Engineer: A methionine on a late helix of ribosome-binding factor A, from Pseudomonadota, lies ringed by side chains of our starting minibinder.

The target sequence is: MPREFSRTVRVAQTIKRAIAVLVSDWMRDRQFGMGSVTAVDVSPDMTQSRIYVSVYGSEDKSATLSELNYHSGRFRYLLSKEVRLRNIPALEFVLDESIEHGDGMSQMIGSLRSESQDG

The starting binder is: SPLFYDWDSPRLRRKAARAVREYAREAGYSPEIVAGVESLSDDQLAKLGRWLYEKVSDRRFARTLRRVEAQ

What surrounds that methionine?

Analyst: It is the target's Met105, met by the binder's Tyr29, Ile33, Leu48, Trp51 and Leu52. The binder also reaches across the target's strands, around Asp41, Arg50 and Tyr52. Every structure and binding effect here is calculated, and none is measured. We compare each design with the reference, the best so far.

Engineer: What does R59Q do, in the binder's fourth helix?

Analyst: It leaves predicted binding about level. Arg59 lies against the target's Ala39, Tyr52 and Asp96, forming a salt bridge with the aspartate. Glutamine keeps those neighbors without the bridge, while the binder's Asp58 gains contact with the target's Ser98. The charge seems dispensable, but the reference stays.

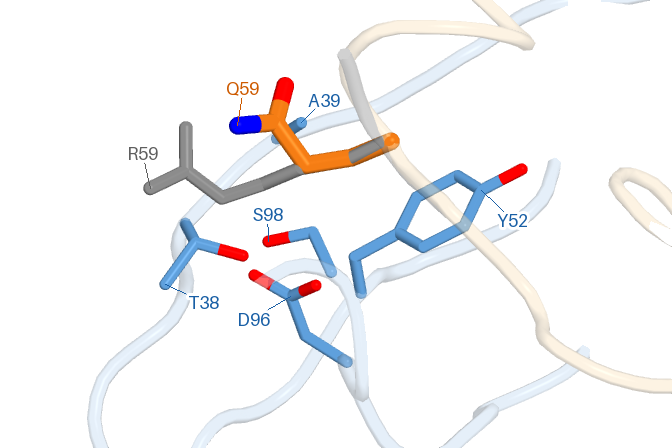
R59Q is shown with the old side chain gray, the new one orange, and target residues, including Ala39, Tyr52 and Asp96, blue. Dashes in these pictures mark polar contacts in a single prediction; the text follows the consensus of the predictions, so the two can differ.

Engineer: And L48R, in the third helix?

Analyst: That is predicted to destabilize the complex severely. Leu48 rests against the target's Met105 and Met108, whereas the arginine design has no reliable placement. A charge is probably too costly to bury among those nonpolar side chains.

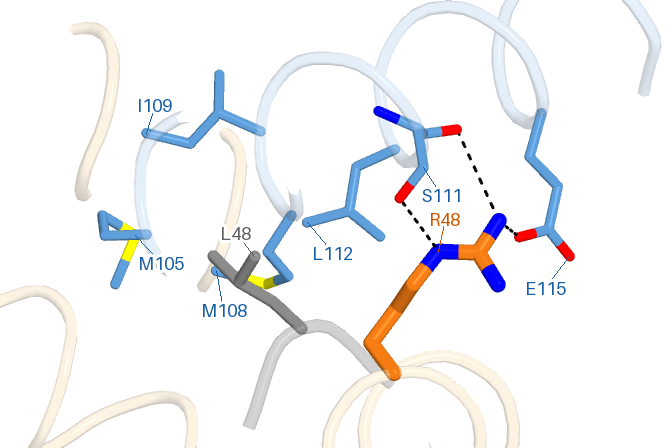
L48R is shown with the target's Met105, Met108, Ile109 and Leu112.

Engineer: What about F4Q+Q44E?

Analyst: The pair is predicted to diminish binding. In a binder loop, Phe4 covers the target's Asp41 to Ser43 and Gln48 to Arg50. In the third helix, Gln44 hydrogen-bonds to the backbone of the target's Leu112. Losing the ring or the amide donor could each matter, but the new pose is uncertain and the effects are inseparable.

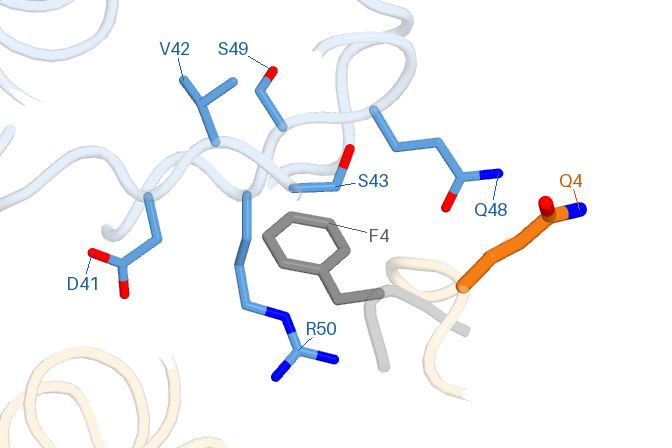
F4Q is shown with the target's Asp41 to Ser43 and Gln48 to Arg50.

Engineer: How does L3F+S57P fare, with both in loops?

Analyst: The modelled interface is about as good as before, so neither is kept. Leucine and phenylalanine alike only graze the target's Gln48. Proline retains serine's contact with the target's Val94 and adds Arg50, without evident benefit.

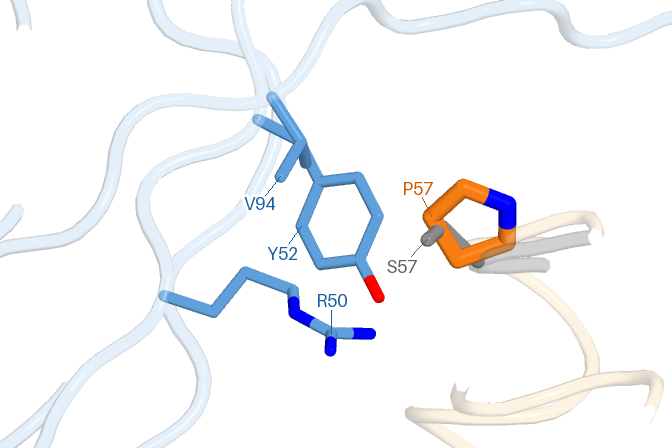
S57P is shown with the target's Arg50, Tyr52 and Val94.

Engineer: And L3M alone?

Analyst: Predicted binding hardly moves, and the reference stands. Methionine, like leucine, merely brushes the target's Gln48, suggesting that this side chain is peripheral.

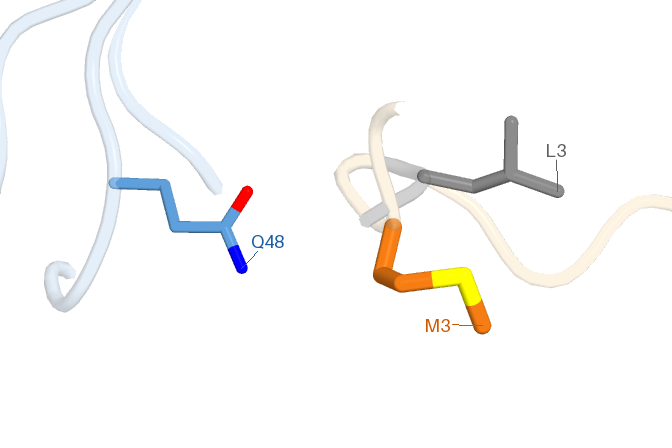
L3M is shown beside the target's Gln48.

Engineer: What happens with E54R, in the third helix?

Analyst: This design is less likely to bind, by the model. Glu54 sits just within reach of the target's Arg50. Reversing its charge plausibly causes repulsion, although the variant's position is too uncertain to confirm that.

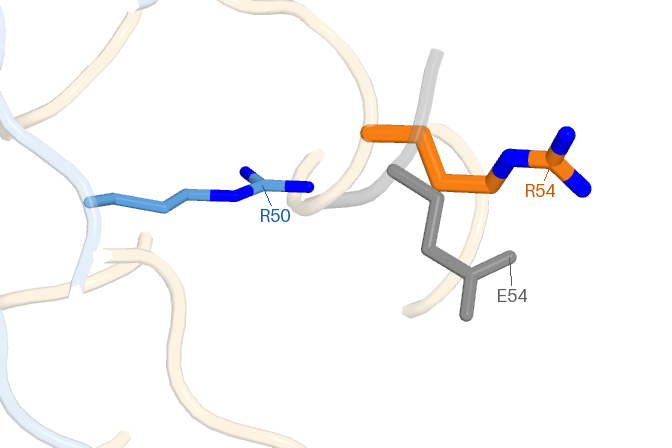
E54R, overlaid on the earlier design's pose, is shown near the target's Arg50.

Engineer: What about E69L, near the end of the fourth helix?

Analyst: It is predicted to boost binding and becomes the reference. Neither glutamate nor leucine touches the target consistently here, though the binder's Gln44 now leans against the target's Leu112. The contacts do not really explain the gain. Leucine may favor the helix, or removing a negative charge may help.

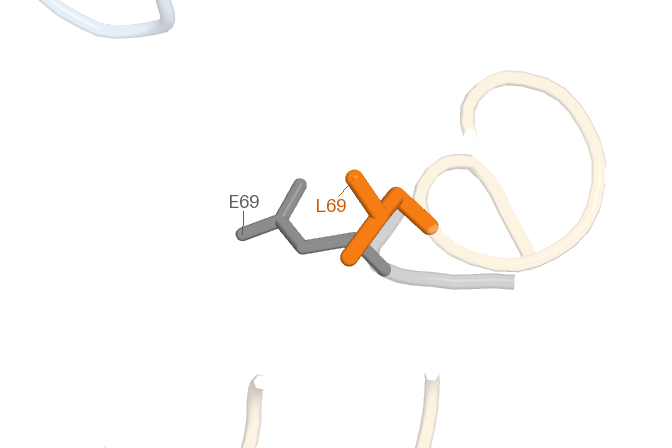
E69L is shown with no target residue near enough to draw.

Engineer: What does F4Y do to that reference?

Analyst: The modelled interface deteriorates sharply. Tyrosine gives up phenylalanine's broad footing around the target's Asp41 and Arg50, and only skims Gln48. The binder's Tyr5 also loses the target's Pro44, and its Leu40 and Gln44 lose packing against Leu112. I infer that this spot has little room for an added polar group.

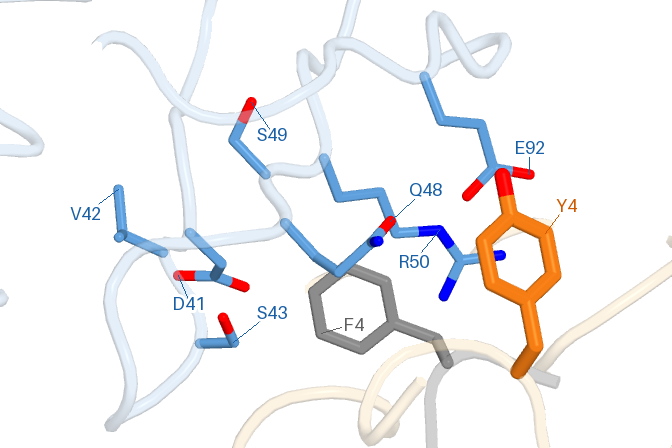
F4Y is shown with the target's Asp41 to Ser43, Gln48 to Arg50, and Glu92.

Engineer: And W51N, in the third helix?

Analyst: It is about as likely to bind, by the model, and is not carried forward. Trp51 covers the target's Gly104, Met105 and Met108, while asparagine scarcely reaches Met108. Neighbors may compensate: the binder's Val37, Leu48 and Leu52 gain the target's Ile109, Leu112 and Met108, respectively, although its Leu40 and Gln44 lose packing against Leu112.

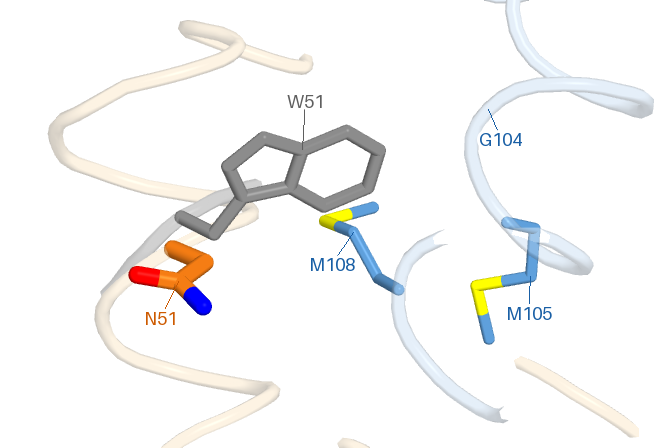
W51N is shown with the target's Gly104, Met105 and Met108.

Engineer: How about V56Y, at the end of that helix?

Analyst: That substitution is predicted to destabilize the complex. Valine and tyrosine both lie against the target's His101, so the contacts leave the loss unexplained. The larger ring may simply fit less comfortably.

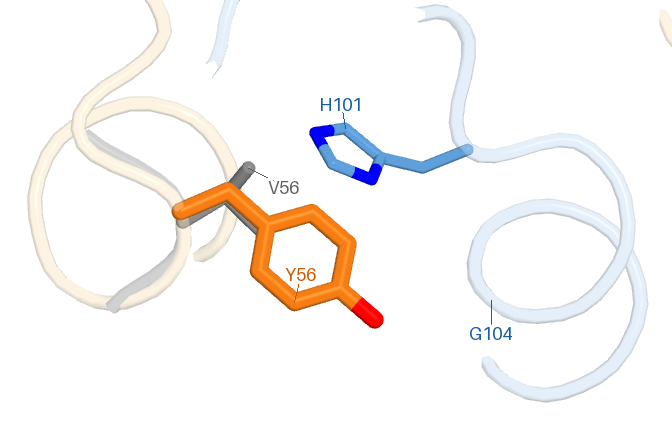
V56Y is shown with the target's His101 and Gly104.

Engineer: What does W51Y give?

Analyst: It is predicted to diminish binding. Tyrosine keeps the target's Met108 but loses Gly104 and Met105, while the binder's Asp58 picks up the target's Ser98. Lost coverage cannot be the whole reason, since asparagine covers less and is tolerated. Perhaps tyrosine is too bulky to let neighbors close in as they do around asparagine.

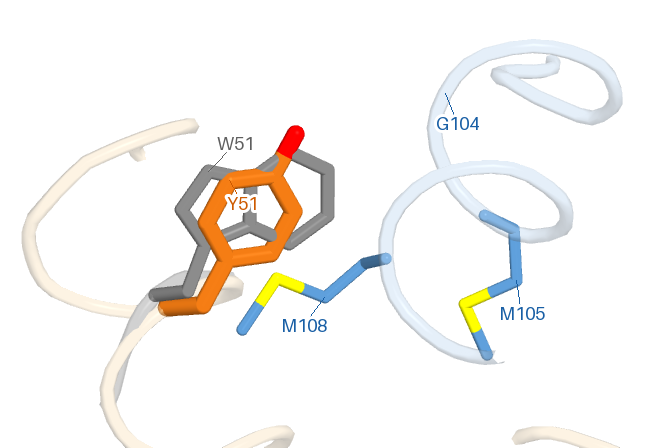
W51Y is shown with the target's Gly104, Met105 and Met108.

Engineer: And F4N+R66K?

Analyst: The design is far less likely to bind, by the model. Asn4 leaves phenylalanine's patch and just grazes the target's Asp45. In the fourth helix, Lys66 keeps arginine's salt bridge to the target's Asp41 and touches Phe5, but loses hydrogen bonds to Thr8 and the Val42 backbone. The binder's Leu3 also loses a backbone hydrogen bond to the target's Gln48. The result fits the other Phe4 replacements, though lysine may share responsibility.

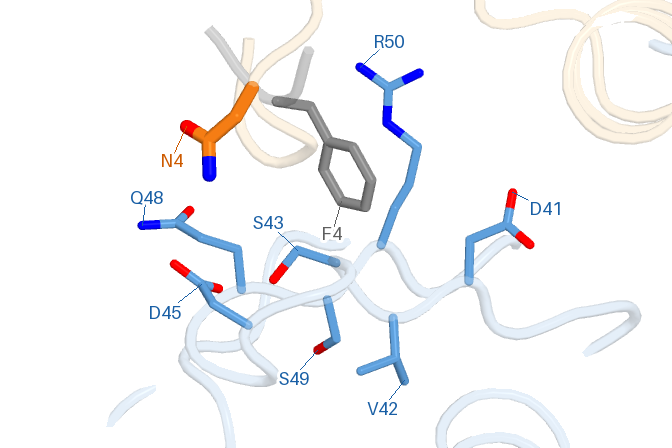
F4N is shown with the target's Asp41 to Ser43, Asp45, and Gln48 to Arg50.

Engineer: What about two loop lysines, L3K+L40K?

Analyst: They are predicted to diminish binding greatly, leaving no dependable pose. In the reference, Leu3 hydrogen-bonds through its backbone to the target's Gln48, and Leu40 nestles against the target's Ile109 and Leu112. A charge on that nonpolar patch, near the target's Arg113, is my main suspect, but neither lysine is tested alone.

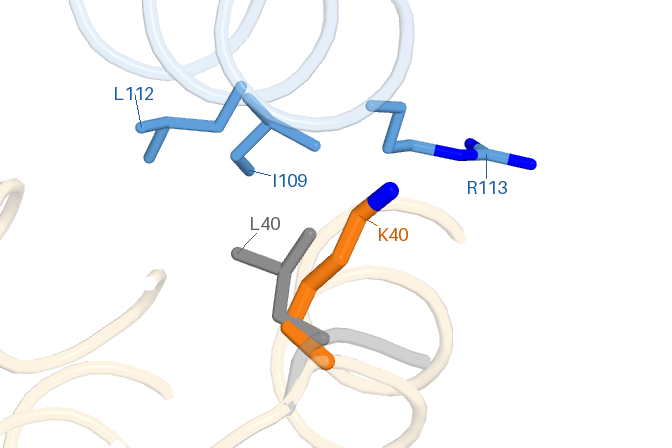
L40K, overlaid on the earlier design's pose, is shown with the target's Ile109, Leu112 and Arg113.

Engineer: How does S39N+L48S come out?

Analyst: The pair is predicted to destabilize the complex substantially. Ser39, in the second helix, lightly touches the target's Arg113, and asparagine finds no lasting partner. Ser48 keeps the target's Met108 but loses Met105. The binder's Tyr23 gains that methionine, but its Ile33, Leu40 and Gln44 each lose an interaction with the same target helix. Small, polar serine probably underfills the nonpolar cluster, though its effect is not isolated.

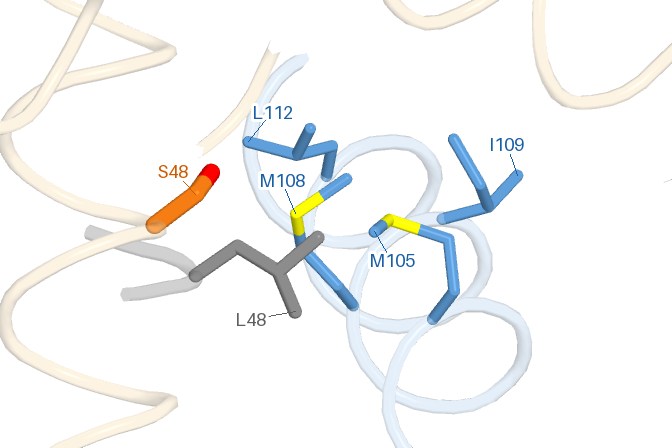
L48S is shown with the target's Met105, Met108, Ile109 and Leu112.

Engineer: And L48M?

Analyst: The modelled interface holds about steady, so the reference remains. Methionine keeps the target's Met105 and Met108 and extends to Ile109 and Leu112. The binder's Tyr23 and Val37 gain contacts nearby, while its Leu52 loses the target's Met105. A sizeable nonpolar side chain seems to suffice, with wider reach adding little.

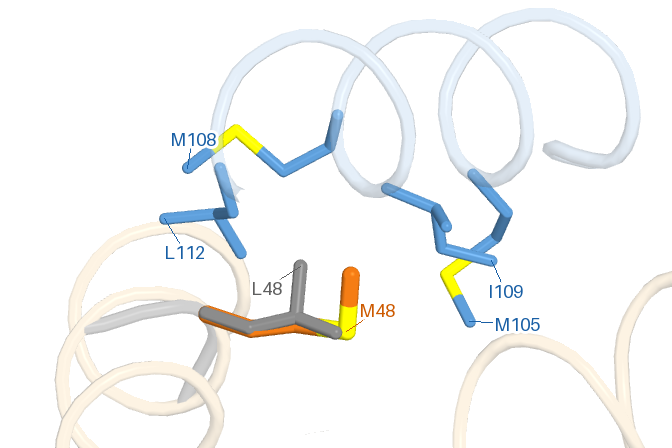
L48M is shown with the target's Met105, Met108, Ile109 and Leu112.

Engineer: What does S57A do, in the loop after the third helix?

Analyst: It is predicted to stabilize the complex and joins E69L in the reference. Both side chains touch the target's Val94, while the binder's Leu40 loses the target's Leu112 and its Arg66 loses the hydrogen bond to Thr8. Those changes do not account for the gain, which may reflect a subtle shift in loop shape.

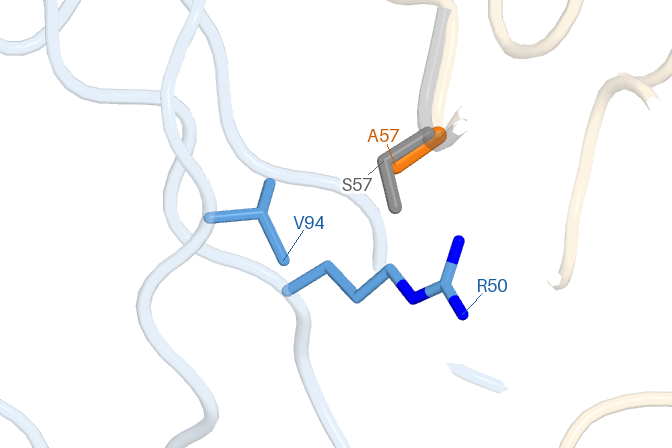
S57A is shown with the target's Arg50 and Val94.

Engineer: From there, what about A57R+A70V?

Analyst: The modelled interface improves, and both substitutions enter the reference. Arg57 keeps contact with the target's Val94 and adds a salt bridge to Glu92, as suits a long chain with a charged tip. At the binder's end, Val70 meets the target's Phe5, as alanine does. The binder's Glu54 now pairs with the target's Arg50, and its Asp58 settles against His101. Charge pairing plausibly helps, but the credit belongs to both substitutions together.

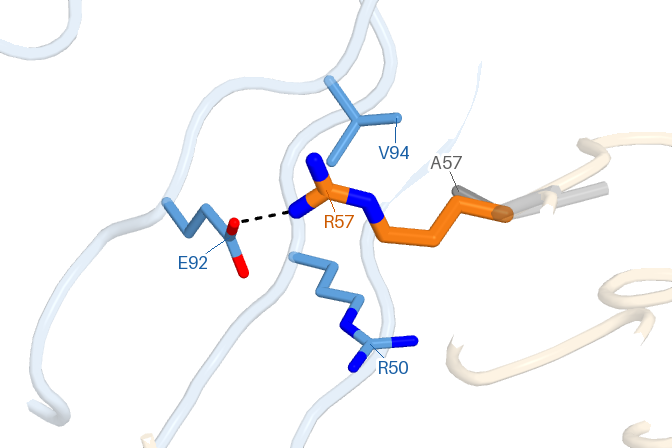
A57R is shown with the target's Arg50, Glu92 and Val94.

Engineer: And Y53P, in the third helix?

Analyst: It is predicted to diminish binding drastically, and the model cannot place the binder with confidence. Tyr53 hydrogen-bonds to the target's Asp41, lies against Arg50, and also bonds to that arginine through its backbone. Proline removes the aromatic ring and hydroxyl and probably distorts the helix too.

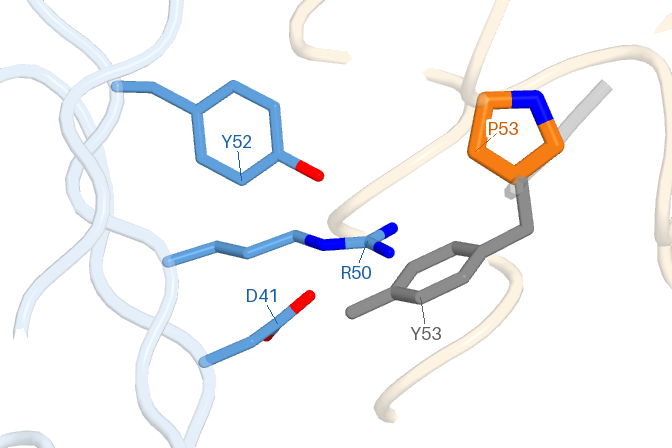
Y53P, overlaid on the earlier design's pose, is shown with the target's Asp41, Arg50 and Tyr52.

Engineer: What about Y29G+R57A?

Analyst: That design is less likely to bind, by the model. From its loop, Tyr29 covers the target's His101, Gly102 and Met105, while glycine makes no consistent contact. Ala57 gives up the target's Glu92 and Val94, only brushing Tyr52 and Leu95. The binder's Leu52 loses the target's Met105, and new contacts from its Tyr5, Tyr23 and Arg66 apparently fail to compensate. Either substitution could be responsible.

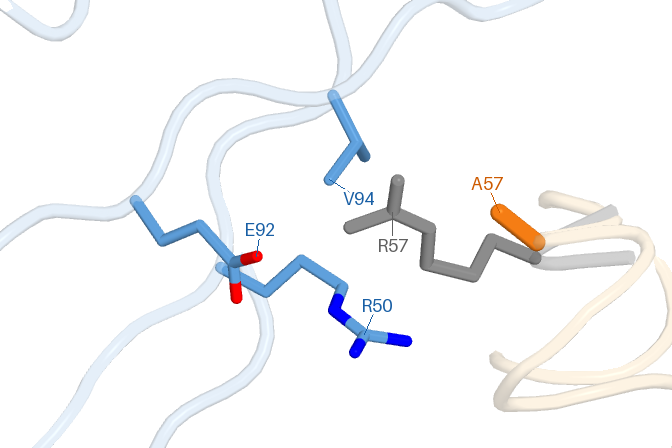
R57A is shown with the target's Arg50, Glu92 and Val94.

Engineer: Which design is best overall?

Analyst: The one carrying S57R+E69L+A70V. It is far more likely to bind than the start, by the model, and its interface is predicted with confidence. Here the binder's Leu69 joins Val70 against the target's Phe5.

Its sequence is: SPLFYDWDSPRLRRKAARAVREYAREAGYSPEIVAGVESLSDDQLAKLGRWLYEKVRDRRFARTLRRVLVQ

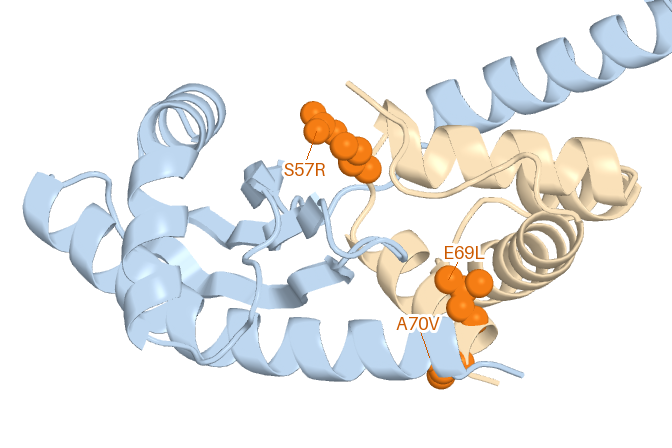
The final complex is shown with the target pale blue, the binder pale orange, and side chains differing from the start as orange spheres.

Engineer: So what does this target want from a binder?

Analyst: The predictions favor nonpolar cover over the target's Met105, Met108, Ile109 and Leu112: leucine or methionine at binder position 48, probably supported by Leu40 and Tyr29. Tryptophan or asparagine serves at binder position 51, and compact valine at 56.

Against the strands, they favor the binder's Phe4 and Tyr53 around the target's Asp41 and Arg50. Charges are best matched, with the binder's Glu54, Arg57 and Arg66 facing the target's Arg50, Glu92 and Asp41, respectively. The best design also puts nonpolar side chains at binder positions 69 and 70, beside the target's Phe5.

The predictions argue against charged or small polar residues in the methionine cluster, even an added hydroxyl on the binder's Phe4, tyrosine at binder positions 51 or 56, proline at 53, and a positive charge at 54.